Q: The target is ATP synthase subunit delta from Eubacteriales: MTQKAINYAEVLCELNIDAAELSDMEAVVRENPELQEALTCPVVSREKKSEIIDKIFDGSKTTVKFLKVLCNNSDFDQFFEICREYRVLIKKKADVLLATLYYVTPPTEAQKKGIEDFLKKKYKTSDVELTLEKNDSLIGGFIIKVGNKEYDWSLAGRCKRLTQRLVTR

The starting minibinder is: MRDEEERRRRREERRRRRRALEAFIEFLIVVARYLYRPLRRARRSGDDGPPPALRFLRKQLRRAWRRFRRLQ

Predicted complex (target, then binder):
């Protein structure tokens, strides 16, 4: 495992490469060792390597460009490691909870951390991606939306719950 | 005169290497493309194995690859 392969795998994640498409290409390269030989061979020009990729993987767009970049950088020998690291990264990314925080006054860093820690514990996830969105309808506090569920920590919501407690006697 | 014969010999050698490389690449593309298209279409492995012609083409690819390597 090399840092270079990790860096390429991170680029694949940023490009939102179709993991199934990449897996198909990996299978073709594994089933045809001569293909890896041709794409790493110095005798085969960069232009010829690009032509080989285009003709084999016709109809692919972004993933084909990535393979060409590997060839142009003389890094195609990293291809299997990159695919392996990419599978690790997409598995980690799938364990990220997406949440939206509605506010009137932006949260402090301490408040953000507290909210993230709450969500991590509640949903048993390793990480939270918290999107901040201003909502002028709030008097104060926060509303947190996760999928279809809302956690109303707004001032209005707190007042409502307090009133209900006083009345229910 | 000697220079001319040497140039001719070098050109012929380069042409042989080029032909071997081109043959190798032609078979490589055909075989690999034949494997890729069904995978792309059927994601979940659905249908039939490779047709009999693929086994023949793999043999030709292997022979072309060995010839290419020998000329290196």
């Amino acid at each position: 495992m090399t840092q270079k392969a990790i860096n390429y795998a991170e680029v694949l994640c940023e490009l939102n490469i179709d993991a199934a498409e990449l897996s198909d290409m990996e299978a073709v390269v594994r089933e045809n060792p001569e293909l890896q030989e041709a794409l790493t061979c110095p005798v085969v020009s960069r232009e010829k390597k690009s032509e080989i990729i285009d003709k084999i993987f016709d109809g692919s767009k972004t993933t084909v460009k990535f393979l060409k970049v590997l060839c142009n950088n003389s890094d195609f020998d990293q291809f299997f490691e990159i695919c392996r690291e990419y599978r690790v990264l997409i598995k980690k990314k799938a364990d990220v909870l997406l949440a939206t925080l509605y506010y009137v006054t932006p949260p402090t860093e301490a408040q953000k951390k507290g909210i993230e820690d709450f969500l991590k514990k509640k949903y048993k996830t390793s990480d939270v991606e918290l999107t901040l969105e201003k909502n002028d309808s709030l008097i104060g506090g926060f509303i947190i939306k996760v999928g279809n569920k809302e956690y109303d920590w707004s001032l209005a919501g707190r007042c409502k719950r307090l009133t209900q407690r006083l009345v229910t006697r | 005169m000697r220079d001319e014969e040497e140039r001719r010999r070098r050109r012929e050698e380069r042409r042989r290497r080029r032909r071997a490389l081109e043959a190798f690449i032609e078979f490589l593309i055909v075989v690999a493309r034949y494997l890729y298209r069904p995978l792309r279409r059927a994601r979940r492995s659905g249908d039939d194995g490779p047709p009999p012609a693929l086994r023949f083409l793999r043999k030709q690819l292997r022979r072309a690859w060995r010839r290419f390597r020998r000329l290196q």

A: Every structure and binding outcome here is computed, not measured.

Q: The first mutant pairs Arg33→Tyr with Arg40→Leu in the binder. What do those arginines touch, and what happens?

A: Arg33 forms a salt bridge with target Asp58, and Arg40 hydrogen-bonds to the target backbone at Asp58 and Gly59. Predicted affinity falls sharply, and no reliable complex emerges. Losing positive charge beside this acidic loop may be responsible.

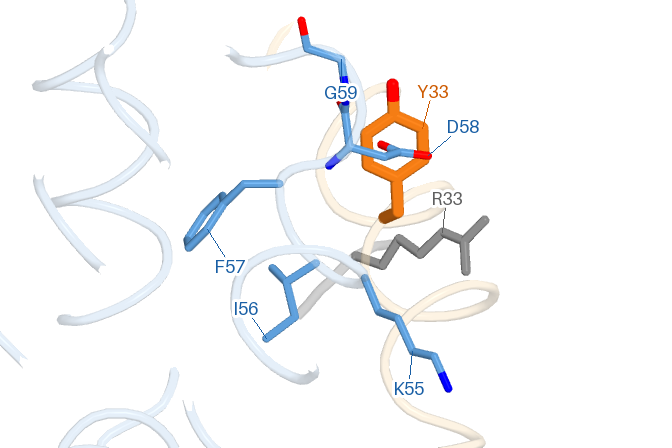
Arg33→Tyr overlaid on the parent's pose near target Lys55 to Gly59, with the old side chain gray, the new orange and target residues blue. Throughout, dashed lines are the polar contacts of just the one model drawn; the text goes by what most predictions agree on, which may be fewer bonds.

Q: What about Pro38→Leu?

A: Pro38 makes no stable target contact. The mutant outperforms the start in silico and becomes the parent sequence. Leu38 makes none either, but binder Leu35 now meets target Val28 and Glu31, while Arg43 loses a backbone hydrogen bond. Removing proline probably regularizes the first helix.

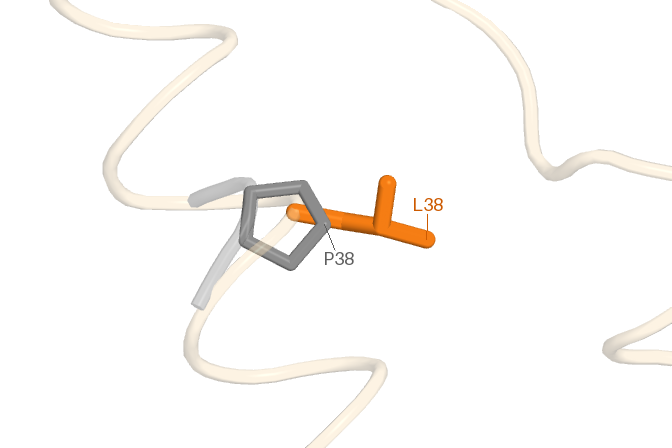
Pro38→Leu, with no target residue close enough to show.

Q: And Arg43→Lys?

A: Arg43 rests against target Ala20 and pairs with Asp24. Predicted affinity holds about level, so the parent stays. Lysine keeps the salt bridge, suggesting that either positive side chain serves.

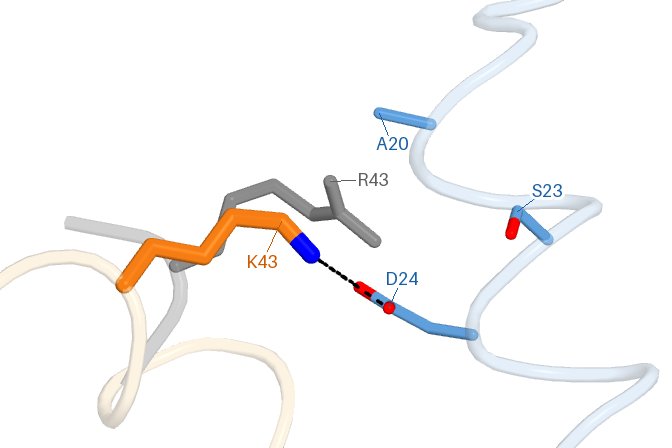
Arg43→Lys beside target Ala20, Ser23 and Asp24.

Q: Do Met1→Gly and Arg7→Ser matter?

A: Neither original residue engages the target. The mutant performs much like the parent in silico and is not kept. Binder Arg40 gains a salt bridge to target Asp58, but the substituted positions stay outside the interface.

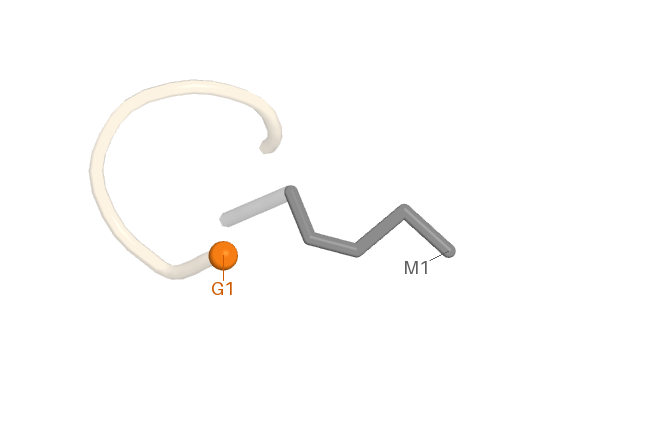
Met1→Gly, with no target residue in range.

Q: How does Arg33→Asp with Arg43→Leu fare?

A: In this parent, Arg33 touches target Ile56 and hydrogen-bonds to the Lys55 backbone, while Arg43 meets Ala20 and Asp24. Predicted affinity falls steeply, with no dependable binding mode. Aspartate may repel target Asp58, and leucine cannot form a salt bridge; either could contribute.

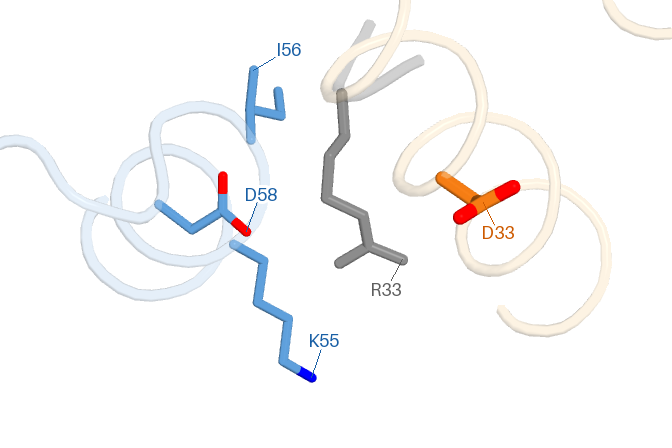
Arg33→Asp superimposed on the parent's pose near target Lys55, Ile56 and Asp58.

Q: What does Tyr36→Asn do?

A: Tyr36 nestles among target Asp24, Met25, Val28 and Phe57. The mutant badly underperforms in silico. Asparagine retains only Val28, and binder Ile29 loses target Ile52. A small polar side chain apparently cannot fill this largely hydrophobic site.

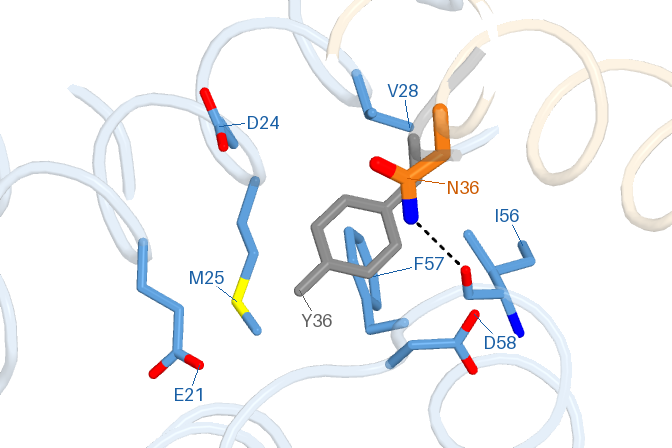
Tyr36→Asn among target residues including Asp24, Met25, Val28 and Phe57.

Q: And Leu35→Asn together with Leu39→Val?

A: Binder Leu35 lies against target Val28 and Glu31, and Leu39 against Asp24. Predicted affinity rises, and both substitutions enter the parent sequence. Asn35 only grazes Val28, Glu31 and Asn32, while Val39 keeps Asp24. Less hydrophobic bulk may suit this polar edge, though neither substitution can be credited alone.

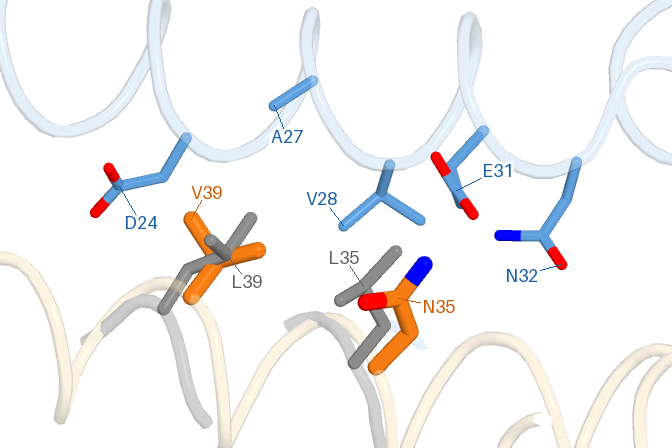
Leu35→Asn and Leu39→Val facing target Asp24, Ala27, Val28, Glu31 and Asn32.

Q: What comes of Leu28→Asp with Val39→Ile?

A: Leu28 contacts target Glu34 and Leu35, and Val39 contacts Asp24. In silico, the mutant underperforms by a wide margin. Asp28 hydrogen-bonds to the target's Leu35 backbone but loses Glu34, and Ile39 adds target Ala27. Burying a negative charge near Glu34 plausibly costs more than these contacts return.

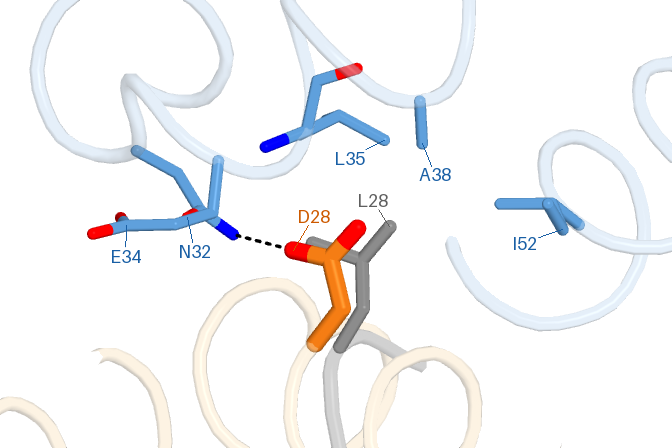
Leu28→Asp near target Glu34, Leu35, Ala38 and Ile52.

Q: How about Arg43→Val plus Gln72→Ser?

A: Arg43 touches target Ala20 and pairs with Asp24, while Gln72 just brushes target Val43. There is a large fall in predicted affinity, and the binder's placement becomes uncertain. The missing salt bridge is the likelier cause, since lysine, which preserves it, is tolerated.

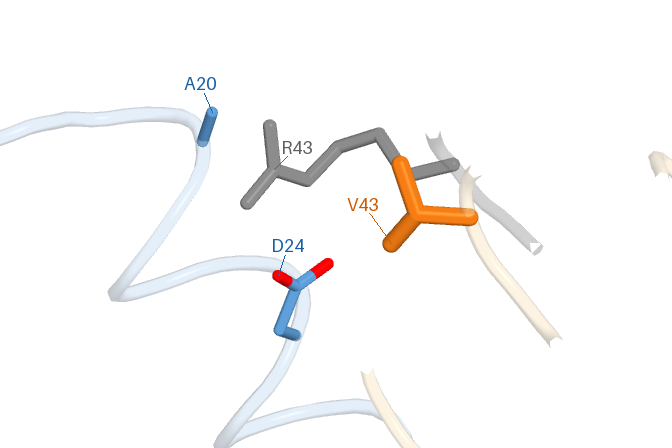
Arg43→Val laid over the parent's pose beside target Ala20 and Asp24.

Q: What happens with Leu21→Arg and Leu61→His?

A: Leu21 skims target Val43 and Val44, and Leu61, on the second helix, leans on Glu34. This mutant underperforms in silico. Arg21 meets Val43 and His61 keeps Glu34, but binder Arg58 loses its links to target Asn32 and Glu34, which may explain the decline.

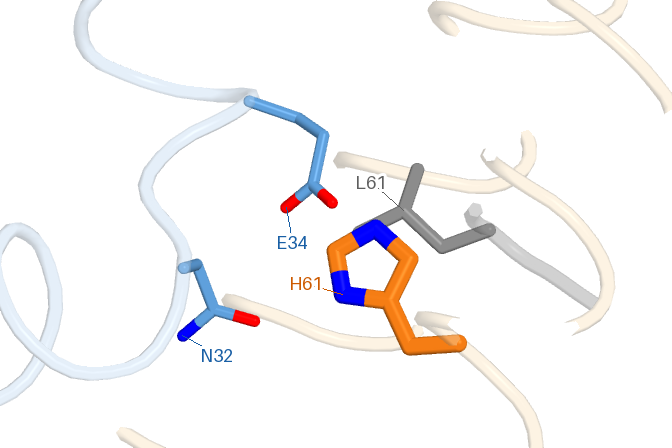
Leu61→His next to target Asn32 and Glu34.

Q: And Leu28→Phe with Arg33→Trp?

A: Leu28 sits against target Glu34 and Leu35, and Arg33 against Ile56 and the Lys55 backbone. Predicted affinity falls heavily, leaving no trustworthy docked structure. The rings may crowd the interface, and tryptophan also removes a positive charge.

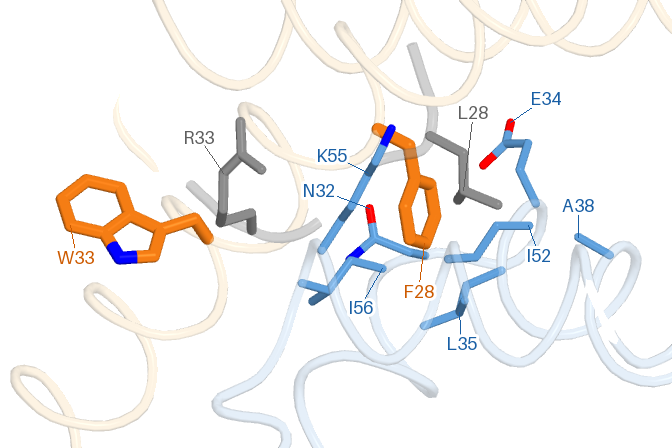
Leu28→Phe and Arg33→Trp with target residues including Glu34, Leu35, Lys55 and Ile56.

Q: What does Leu28→Tyr do alone?

A: It replaces that same contact with target Glu34 and Leu35. The mutant severely underperforms in silico, without a credible bound arrangement. This substitution suffices to do the damage, suggesting a space that fits leucine but not a bulky ring.

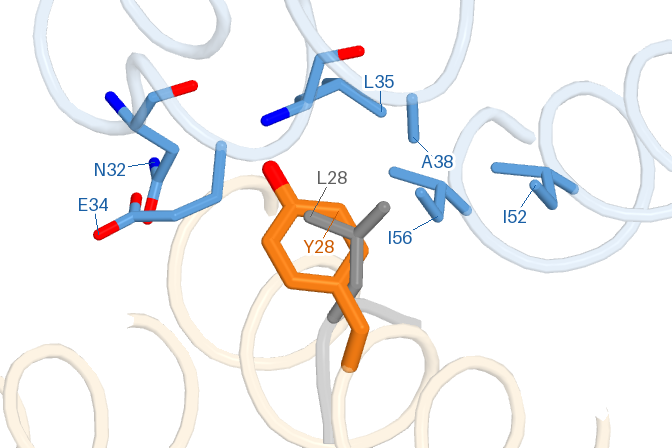
Leu28→Tyr surrounded by target residues including Glu34, Leu35, Ile52 and Ile56.

Q: What about Ile29→Tyr with Arg37→His?

A: Ile29 contacts target Ile52 and Lys55, and Arg37 forms a salt bridge with Asp58. Down goes predicted affinity, by a lot. Tyr29 keeps only Lys55, and His37 has no lasting contact. Binder Arg33 takes over Asp58, apparently without offsetting the altered packing and lost charge.

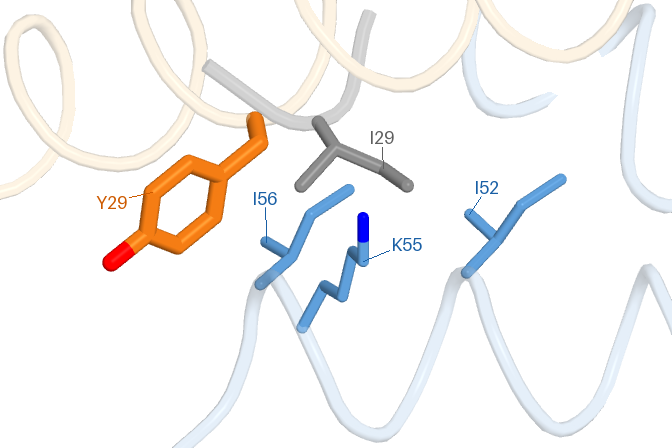
Ile29→Tyr beside target Ile52, Lys55 and Ile56.

Q: How do Ile25→Leu and Leu28→Phe fare together?

A: Ile25 touches target Lys48 and Ile52, and Leu28 touches Glu34 and Leu35. The pair greatly underperforms in silico. Leu25 trades Lys48 for Val44, Phe28 loses target Leu35, and binder Phe24 leaves Glu34 and Ala38. The helix seems displaced, consistent with crowding at position 28, though Leu25 may contribute.

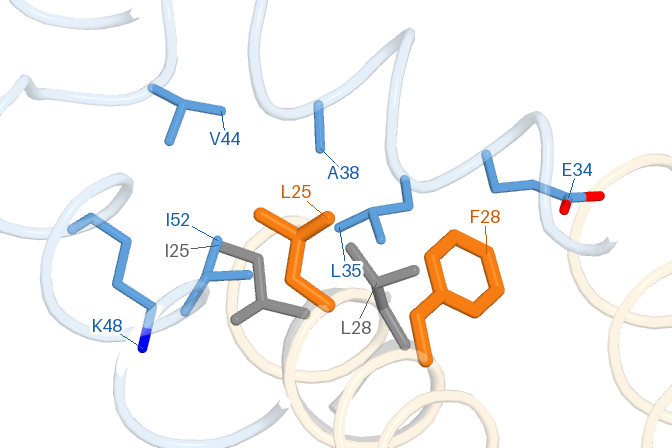
Leu28→Phe and Ile25→Leu near target Glu34, Leu35, Val44, Lys48 and Ile52.

Q: And Val39→Ile with Arg58→Gly?

A: Val39 meets target Asp24, while binder Arg58 hydrogen-bonds to target Asn32 and pairs with Glu34. Predicted affinity falls. Ile39 adds Ala27 and Val28, but Gly58 loses hold of the target. The lost polar contacts, and perhaps a floppier helix, probably outweigh the extra packing.

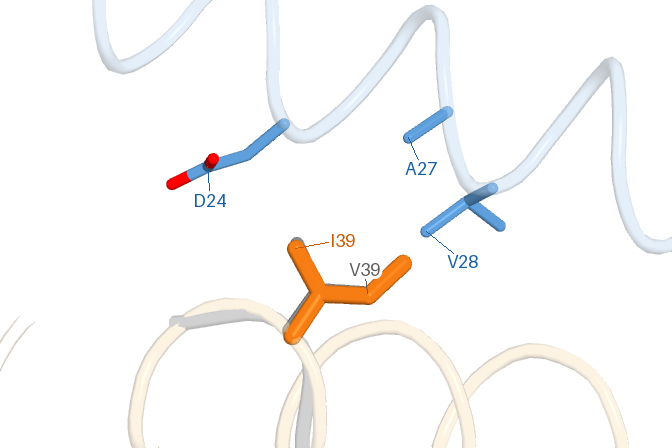
Val39→Ile facing target Asp24, Ala27 and Val28.

Q: What is the effect of Tyr36→Lys?

A: Tyr36 still spans target Asp24, Met25, Val28 and Phe57. Far underperforming the parent in silico, the mutant finds no well-defined position on the target. Despite the nearby Asp24, this site seems to need the ring's broad surface, which lysine and asparagine both lack.

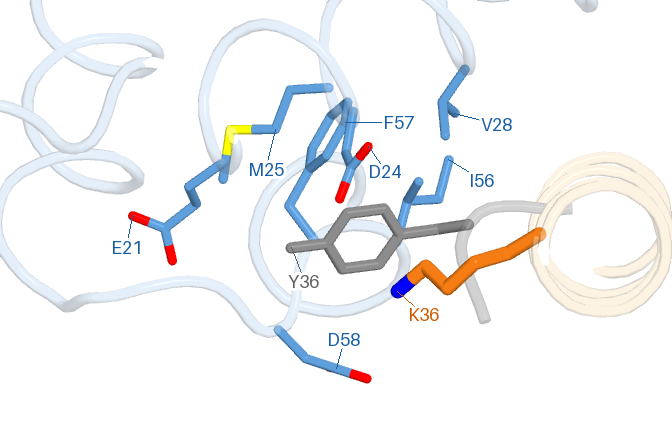
Tyr36→Lys among target residues including Asp24, Met25, Val28 and Phe57.

Q: What about Phe27→Val with Arg55→Ala?

A: Neither binder residue holds a consistent target contact. Predicted affinity rises, and both substitutions are carried forward. The new residues also stay clear of the target, while binder Arg40 trades contact with target Asp24 for a hydrogen bond to the Asp58 backbone. The contacts do not clearly explain the gain.

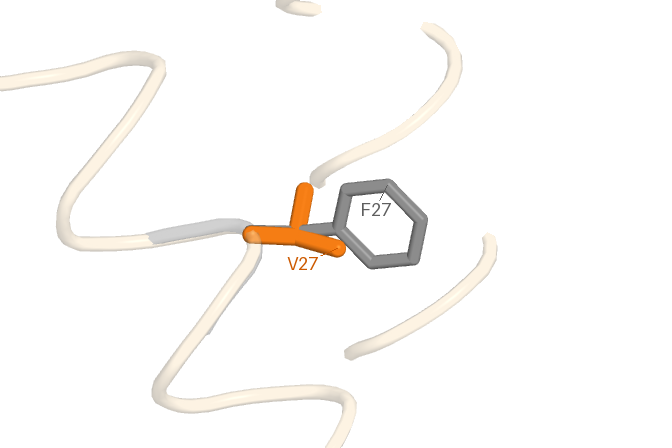
Phe27→Val, with no target residue near enough to appear.

Q: Which design is best overall?

A: That last mutant, which far outperforms the start in silico, with a confidently predicted interface. It carries Phe27→Val, Leu35→Asn, Pro38→Leu, Leu39→Val and Arg55→Ala: MRDEEERRRRREERRRRRRALEAFIEVLIVVARYNYRLVRRARRSGDDGPPPALAFLRKQLRRAWRRFRRLQ

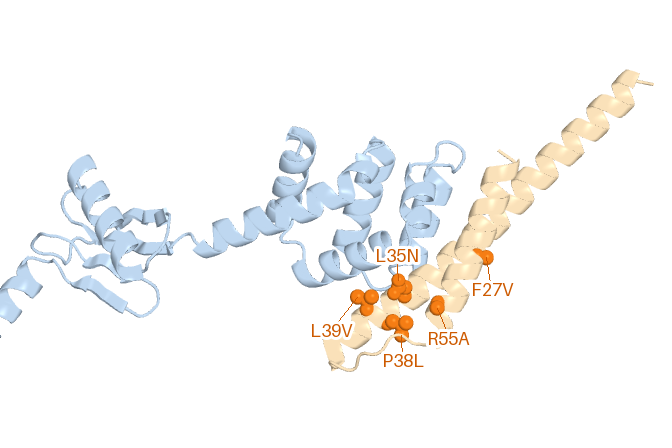
The final complex, with the target pale blue, the binder pale orange and side chains that differ from the start as orange spheres.

Q: What does this target want from a binder?

A: The predictions favor a hydrophobic face on the first helix. Binder Tyr36 supplies a ring for target Met25, Val28 and Phe57, and Leu28 a medium aliphatic side chain for target Glu34 and Leu35. Binder Phe24, Ile25, Ile29 and Ala32 extend that face over target Ala38, Ile52 and Ile56.

Around it, they favor positive charge: arginine or lysine at binder position 43 for target Asp24, and arginines at 33, 37 and 40 along the target's Lys55 to Asp58 stretch. On the second helix, binder Arg58, Leu61 and Trp65 cover the region from target Glu31 to Glu37. The evidence for these arginines comes largely from paired substitutions.

The modelled gains come from the margins and beyond: no proline at binder position 38, Asn35 together with Val39, and Val27 together with Ala55. The predictions argue against rings or negative charge at 28, asparagine or lysine at 36, and stripping positive charge from the rim.